User: The target is a TetR family transcriptional regulator from Shewanella, and the binder is a 63-residue minibinder.

Target sequence: MFVPLTYVGHQSNRSDGQARRIEILEATLRLIVKEGIRGVRHRAVATEANVPLSSTTYYFNDIKDLISDSLTYFAEKTLWMNKALEHKSYALVESVRLEQQTADESQMKAFIIDNLSQFICEHIKDQLAHRDDRILEVAFHEEALRNPQLAAAITALDKTFLDSIKHFFADMGSISANADAHQVLAIIKLLEYQYLIRTNIDDHALLEIVSSTVSHIVMAIKNPS

Starting design: METEEEKVKKEIAKILREEYGFSSFGKNAEYAAEGLFYAPYGKDEELVKLFKKILKKVKEKLK

Modelled complex:
Amino acid sequence: MFVPLTYVGHQSNRSDGQARRIEILEATLRLIVKEGIRGVRHRAVATEANVPLSSTTYYFNDIKDLISDSLTYFAEKTLWMNKALEHKSYALVESVRLEQQTADESQMKAFIIDNLSQFICEHIKDQLAHRDDRILEVAFHEEALRNPQLAAAITALDKTFLDSIKHFFADMGSISANADAHQVLAIIKLLEYQYLIRTNIDDHALLEIVSSTVSHIVMAIKNPS
Amino acid sequence: METEEEKVKKEIAKILREEYGFSSFGKNAEYAAEGLFYAPYGKDEELVKLFKKILKKVKEKLK
């Protein structure tokens, strides 16, 4: 995806109008973190953004357009960070193979399992360090249950991440890559949600759960001739 | 202290704003630069091609 996602609110060709739109969107995300989506009102957003009320109603006359565009703005970040994560995972596997060129298949799988498990654990910890983004994900997913426009956007976003994981395991030779992707995504999201609530990360339990899942997936991959 | 990697990503984001329709405001160009920076390790040929094209321009600007 090389271009920005499409927004539904009013656009401006002026640089100060573009800045104002982004300020309003960023303020909306902050307000969602603090108050949930139910706290999003034009006046509350104007206060949060420190802009005139007329600016919020001008760019986003319908509050649903503001909520939709704030999701689109958030999703652009998420899409690119997920792409970076995907590329880093390929770099990791290539690095392991280059460092362990003499390893047999069993040894290579063990090295990949260890490194990929650590990579996923570090990803989860990094995601939890961005607490506001995790709260936003929960808020938008919950709102999607009652908002068909958001449901369509959230479904598309979630599919993109799932497909990235699927392609990664397919490229490693998995014949069950879709199931593998669902397993990995499921433990990532469950652990992120649990530690979002508890806040104290048990590094040992985290690694144990992740490595068990990764091991089962990688050990099942048959070496293609 | 800014690393060479951070300098390159920063220049990629500038080019994305200038030439690829990314907003001059907010952080989306920076997020895209992060995704593109590691593209050579991925399997997306179009992203690799885009990264190489942008990187050539970055190298010219940093001379």
């Amino acid at each position: 995806m090389f271009v920005p996602l499409t927004y539904v609110g009013h656009q401006s060709n002026r640089s100060d109008g573009q800045a104002r739109r982004i300020e309003i969107l960023e303020a909306t995300l902050r307000l969602i973190v603090k108050e949930g989506i139910r706290g999003v009102r034009h006046r509350a957003v104007a206060t949060e953004a420190n802009v005139p009320l007329s600016s919020t109603t001008y760019y986003f006359n319908d509050i649903k357009d503001l909520i939709s565009d704030s999701l689109t703005y958030f999703a652009e970040k998420t899409l690119w960070m997920n792409k970076a994560l995907e590329h880093k995972s390929y770099a990791l596997v290539e690095s392991v193979r280059l460092e362990q060129q003499t390893a047999d298949e069993s040894q290579m799988k063990a090295f990949i399992i260890d490194n990929l498990s650590q990579f996923i654990c570090e990803h989860i910890k990094d995601q939890l360090a961005h607490r506001d983004d995790r709260i936003l994900e929960v808020a938008f997913h919950e709102e999607a249950l009652r908002n068909p426009q958001l449901a369509a956007a959230i479904t598309a976003l979630d599919k993109t991440f799932l497909d990235s994981i699927k392609h990664f395991f397919a490229d490693m030779g998995s014949i069950s890559a879709n199931a593998d992707a669902h397993q990995v995504l499921a433990i990532i999201k469950l652990l992120e949600y649990q530690y979002l609530i508890r806040t104290n990360i048990d590094d040992h339990a985290l690694l144990e759960i992740v490595s068990s899942t990764v091991s089962h997936i990688v050990m099942a991959i048959k070496n293609p001739s | 202290m800014e690393t060479e990697e951070e300098k390159v990503k920063k220049e990629i984001a500038k080019i994305l704003r200038e030439e690829y329709g990314f907003s001059s405001f907010g952080k989306n160009a920076e997020y895209a630069a992060e995704g593109l920076f590691y593209a050579p390790y991925g399997k997306d040929e179009e992203l690799v091609k885009l990264f190489k094209k942008i990187l050539k321009k970055v190298k010219e600007k940093l001379k």

How does this design sit on the target?

Expert: All structures and binding effects here are computed, not observed. The binder's Phe22, Ala32 and Leu47 gather around target Trp80. Its second helix follows the target from Lys77 to Ala91, with binder Glu34 forming a salt bridge to target Lys88. From a loop, binder Phe25 reaches target Ser15, Gln18, Ala19 and Ile22. Each candidate is built on the best design so far, called the template.

User: The first candidate has Phe22Leu, Lys27Tyr and Lys43Glu, all in binder loops. Phe22 rests on target Trp80, Lys27 grazes target Tyr73, and Lys43 lies against target Tyr90. Is it worth pursuing for binding?

Expert: No, it is predicted to bind worse. No reliable pose emerges, so its contacts are unknown. Leucine may cover the tryptophan less well than an aromatic ring, but any of the changes could be responsible.

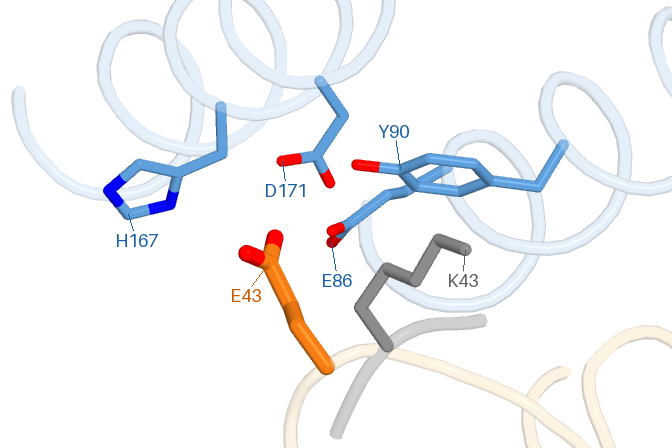
Lys43Glu overlaid on the template near target Glu86 and Tyr90, with the old side chain gray, the new one orange and target residues blue. Each close-up shows one of several predicted models, with close polar atoms joined by dashes; some don't hold up in repeat predictions, and the text doesn't count them.

User: Next come Phe22Trp, Asn28Tyr and Tyr38Thr. Phe22 meets target Trp80, Asn28 touches target Tyr73 and hydrogen-bonds to target Glu76, and Tyr38 covers target His87 and Lys88. Would you keep this candidate or drop it?

Expert: Drop it; predicted binding suffers. Its placement is uncertain. Threonine probably cannot span the surface that tyrosine covers, and the enlarged loop residues may fit poorly.

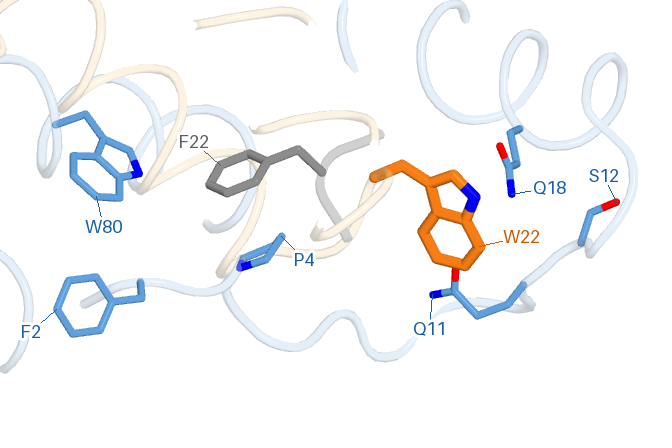
Phe22Trp overlaid on the template near target Gln18 and Trp80.

User: Consider Ser23Ala, Ala32Lys and Tyr38Leu. Ser23 brushes target Ile22, Ala32 sits against target Trp80, and Tyr38 lies on target His87 and Lys88. True or false: these changes would cost some binding.

Expert: True, the prediction is that binding weakens. There is no dependable pose, but a long, charged lysine seems ill suited to a spot where a methyl group meets an aromatic ring.

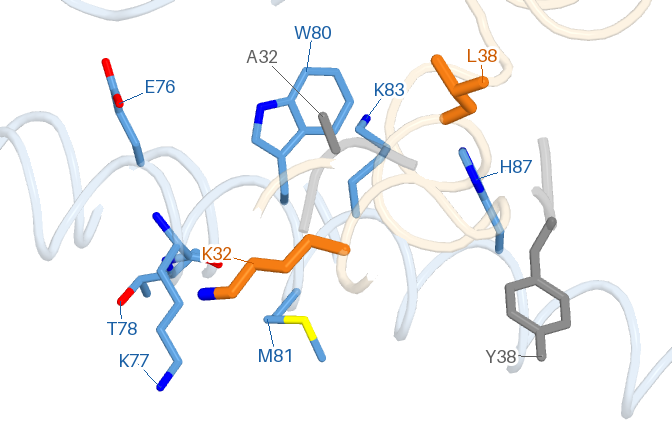
Ala32Lys and Tyr38Leu overlaid on the template near target Trp80 and His87.

User: Tyr31 contacts target Lys77 and Met81, Ala32 meets target Trp80, and Leu47, in the third helix, touches target Trp80 and Lys83. How do Tyr31Gly, Ala32Glu and Leu47Ile alter recognition of the target?

Expert: Modelled recognition worsens, and the binder has no clear position. Glycine removes a broad packing surface and may loosen the helix, while glutamate could bury a charge against the tryptophan.

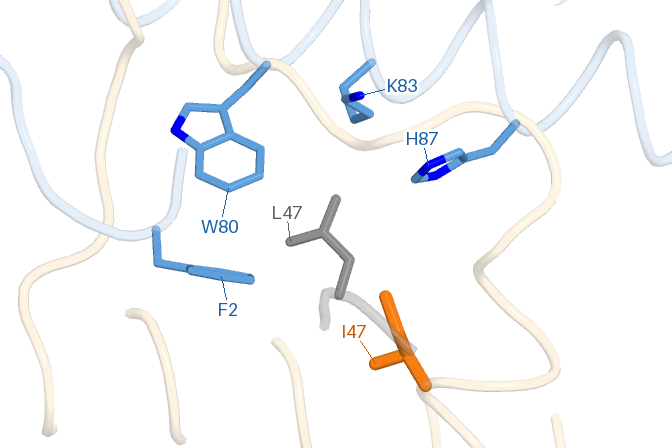
Leu47Ile overlaid on the template near target Trp80 and Lys83.

User: Now take Ala32Trp, Glu46Leu and Leu47Ile. Ala32 and Leu47 share target Trp80, Leu47 also meets target Lys83, and Glu46 makes no lasting contact. Is this candidate worth pursuing?

Expert: No, it is expected to bind worse. The new contacts cannot be assigned, though tryptophan may simply need more room than binder position 32 offers.

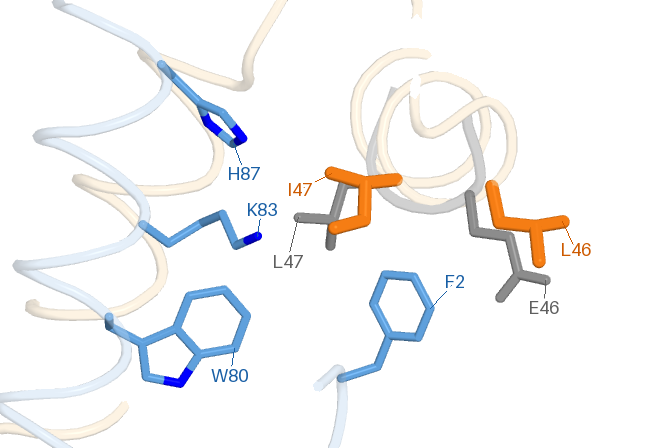
Leu47Ile and Glu46Leu overlaid on the template near target Trp80, Lys83 and His87.

User: Another has Phe25Asp, Glu34Leu and Gly42Ile. Phe25 lies on the target patch around Ala19, Glu34 touches target Met81 and pairs with target Lys88, and Gly42 skims target His87 and Tyr90. Keep or drop?

Expert: Drop it; computed binding suffers. No trustworthy pose shows why, but giving up both an aromatic contact and a salt bridge is a plausible cost.

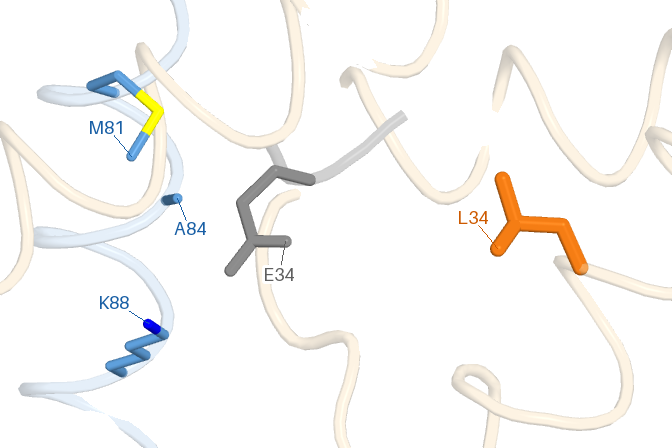
Glu34Leu overlaid on the template near target Met81, Ala84 and Lys88.

User: Phe25 occupies that same patch, Ala32 meets target Trp80, and the backbone of Ala39 hydrogen-bonds to target His87. True or false: Phe25Lys, Ala32Leu and Ala39Leu would cost binding.

Expert: True, some predicted binding is lost. The arrangement is unresolved. Two leucines in place of alanines might hold the helix away from the target, and the loop also loses a ring.

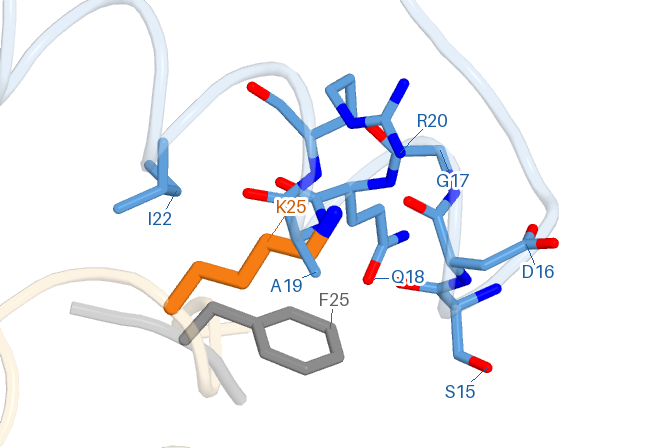
Phe25Lys overlaid on the template near target Ser15, Gln18, Ala19 and Ile22.

User: Gly35 and Ala39 both make backbone hydrogen bonds to target His87, while Leu47 rests against target Trp80 and Lys83. How do Gly35Ala, Ala39Asn and Leu47Asp alter recognition?

Expert: Predicted recognition improves greatly, and this candidate becomes the template. Ala35 keeps the backbone bond and nestles against target Trp80, Lys83 and Ala84. Asn39 leans on target His87, and Asp47 forms a salt bridge with target Lys83. The added methyl probably fills a small gap and steadies the helix, while aspartate complements the lysine's charge, though their contributions cannot be separated.

The pose also shifts. Binder Phe25 leaves target Ala19 and Ile22 for Glu26, Leu29 and Tyr73, and binder Asn28 loses its hydrogen bond to target Glu76.

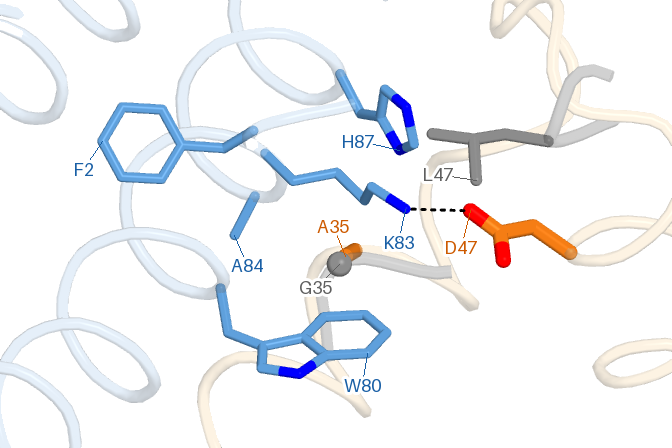
Gly35Ala and Leu47Asp with target Trp80, Lys83, Ala84 and His87.

User: On this template, Phe25 contacts target Glu26, Leu29 and Tyr73, Asn28 lies against target Lys77, and Glu46 has no regular partner on the target. Is a candidate with Phe25Tyr, Asn28Leu and Glu46Lys worth pursuing?

Expert: No, it is predicted to bind far worse, with no settled pose. The loop may need the small, polar asparagine to hold its shape, but this candidate alone cannot single out a cause.

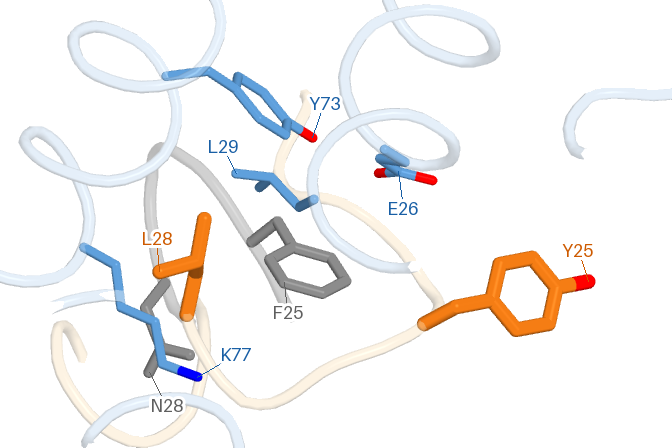
Phe25Tyr and Asn28Leu overlaid on the template near target Glu26, Leu29, Tyr73 and Lys77.

User: What about Ser24Met, Ala32Tyr and Tyr38Lys? Ser24 just reaches target Lys77, Ala32 sits on target Trp80, and Tyr38 covers target His87 and Lys88. Would you keep it?

Expert: Drop it; expected binding suffers badly, and its placement is unclear. Tyrosine may crowd the tryptophan, while the new lysine would bring a positive charge close to target Lys88.

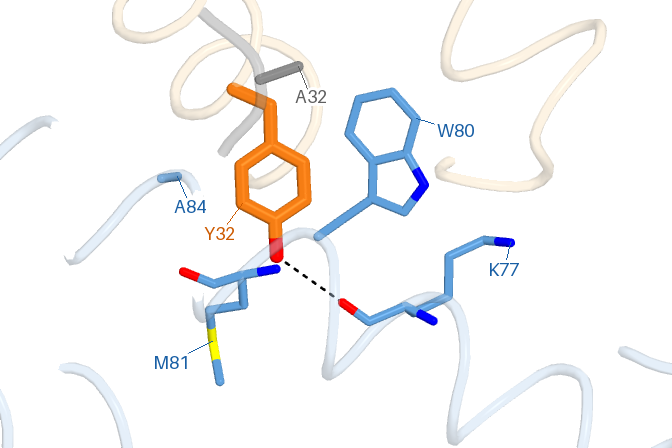
Ala32Tyr with target Lys77, Trp80, Met81 and Ala84.

User: Phe22 and Ala32 both touch target Trp80, and Ser24 grazes target Lys77. True or false: Phe22Tyr, Ser24His and Ala32Ile would cost binding.

Expert: True, much of the modelled binding is lost, and no convincing pose remains. Isoleucine is another larger replacement for Ala32, which suggests tight space there, although other changes accompany each one.

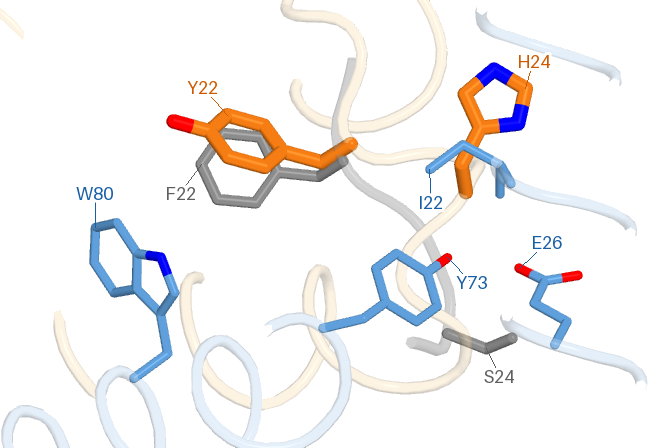
Phe22Tyr and Ser24His overlaid on the template near target Tyr73 and Trp80.

User: Ser24 lightly touches target Lys77, Asn28 rests on it, and Tyr31 spans target Lys77, Trp80 and Met81. How do Ser24Tyr, Asn28Tyr and Tyr31Asp alter recognition?

Expert: Computed recognition worsens sharply. The contacts are uncertain, but a short, charged aspartate probably cannot replace a ring lying across tryptophan and methionine. Two new tyrosines may also distort the loop.

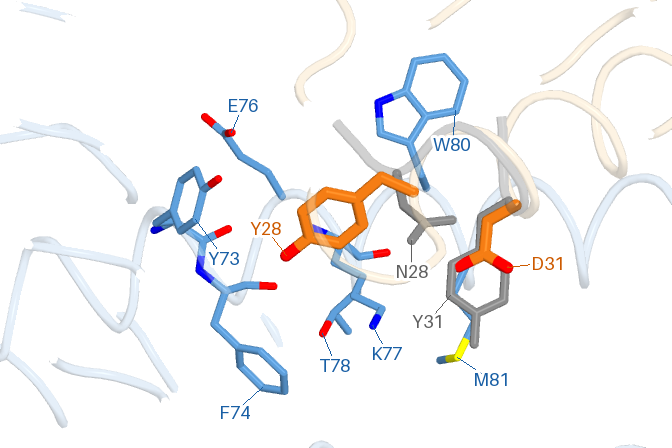
Tyr31Asp and Asn28Tyr overlaid on the template near target Lys77, Trp80 and Met81.

User: Next are Phe25Trp, Tyr31Arg and Ala32Lys. Phe25 meets target Glu26, Leu29 and Tyr73, Tyr31 covers target Lys77, Trp80 and Met81, and Ala32 adjoins that tryptophan. Is this worth pursuing?

Expert: No, predicted binding is far weaker, and the binder cannot be placed reliably. Two positive side chains near target Lys77 could be repelled while also spoiling nonpolar packing.

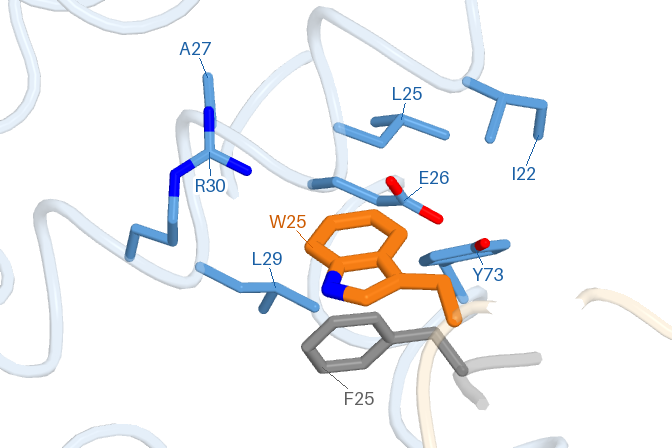
Phe25Trp overlaid on the template near target Glu26, Leu29 and Tyr73.

User: Phe22 rests on target Trp80, Ser23 brushes target Tyr73, and Glu34 lies against target Lys88 in a salt bridge. Would you keep or drop Phe22Tyr, Ser23Ala and Glu34Ala?

Expert: Drop them; predicted binding suffers heavily. Tyr22 still lies on target Trp80, and Ala23 makes glancing contact with target Glu26 and Tyr73. Ala34 loses the salt bridge and only skims target Ala84. That missing charge pair is the likeliest explanation, though the change is not tested alone.

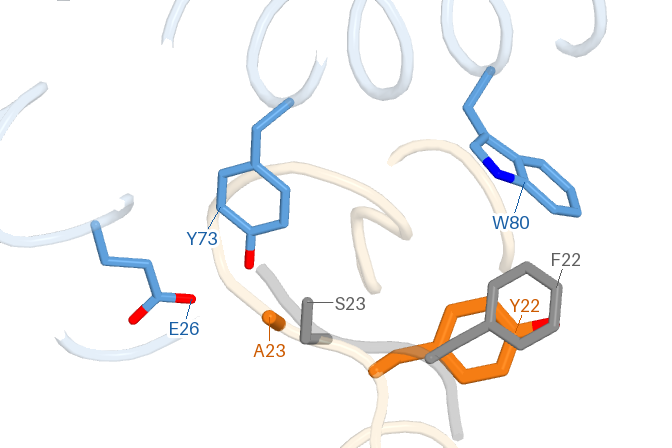
Ser23Ala and Phe22Tyr with target Glu26, Tyr73 and Trp80.

User: Phe25 sits against target Glu26, Leu29 and Tyr73, Asn39 leans on target His87, and Glu46 has no persistent contact. True or false: Phe25Tyr, Asn39Ala and Glu46Lys would cost binding.

Expert: False; predicted binding rises greatly, and this becomes the template. Tyr25 keeps the same neighbours, Ala39 only grazes target His87, and Lys46 finds no steady partner. Binder Ala35 loses its backbone bond to target His87. These contacts do not explain the gain.

Phe25Tyr and Glu46Lys also appear in the much poorer candidate with Asn28Leu. The difference therefore lies in keeping Asn28, restoring Ala39, or both.

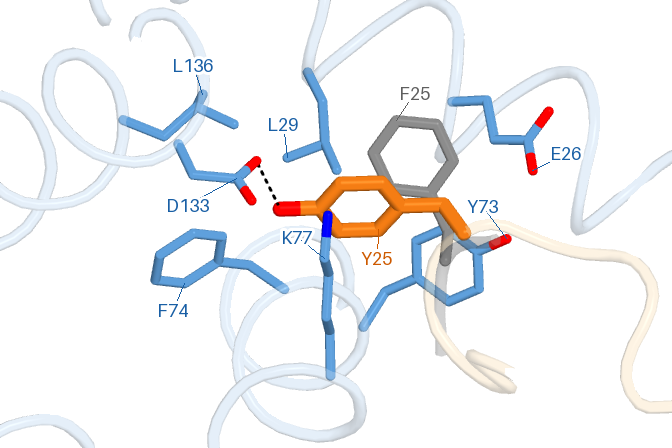
Phe25Tyr with target Glu26, Leu29 and Tyr73.

User: Which design is best overall?

Expert: This last template, which is predicted to bind far better than the start. It carries Phe25Tyr, Gly35Ala, Glu46Lys and Leu47Asp, with position 39 back to alanine.

Its sequence is: METEEEKVKKEIAKILREEYGFSSYGKNAEYAAEALFYAPYGKDEKDVKLFKKILKKVKEKLK

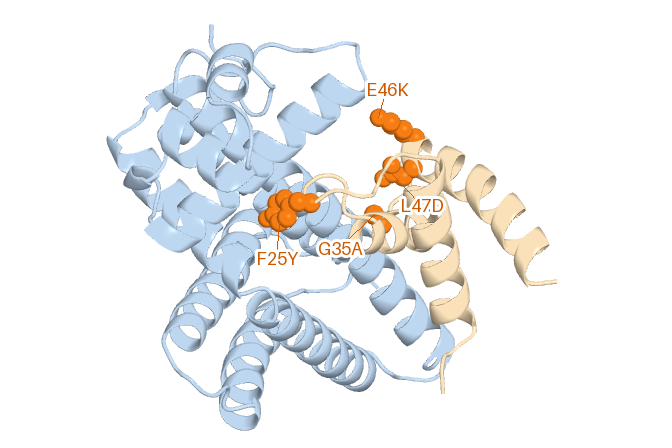
The whole final complex, with the target pale blue, the binder pale orange and side chains that differ from the start as orange spheres.

User: What does this target want from a binder?

Expert: The predictions favor close packing around target Trp80, with aromatic rings at binder positions 22 and 31 and small alanines at 32 and 35. They also favor acidic partners for the target's lysines: binder Glu34 pairs with target Lys88, and binder Asp44 and Asp47 with target Lys83.

Tyrosines cover both ends of the site. Binder Tyr25 meets target Glu26, Leu29 and Tyr73, while binder Tyr38 and Tyr41 lie along the target from His87 to Glu94. In the loop, binder Asn28 rests on target Lys77, whose backbone hydrogen-bonds to that of binder Gly26.

The predictions argue against enlarging Ala32, removing the rings at binder positions 25, 31 or 38, making Asn28 bulky or hydrophobic, and neutralising Glu34. Because every candidate combines changes, each of these preferences remains an inference.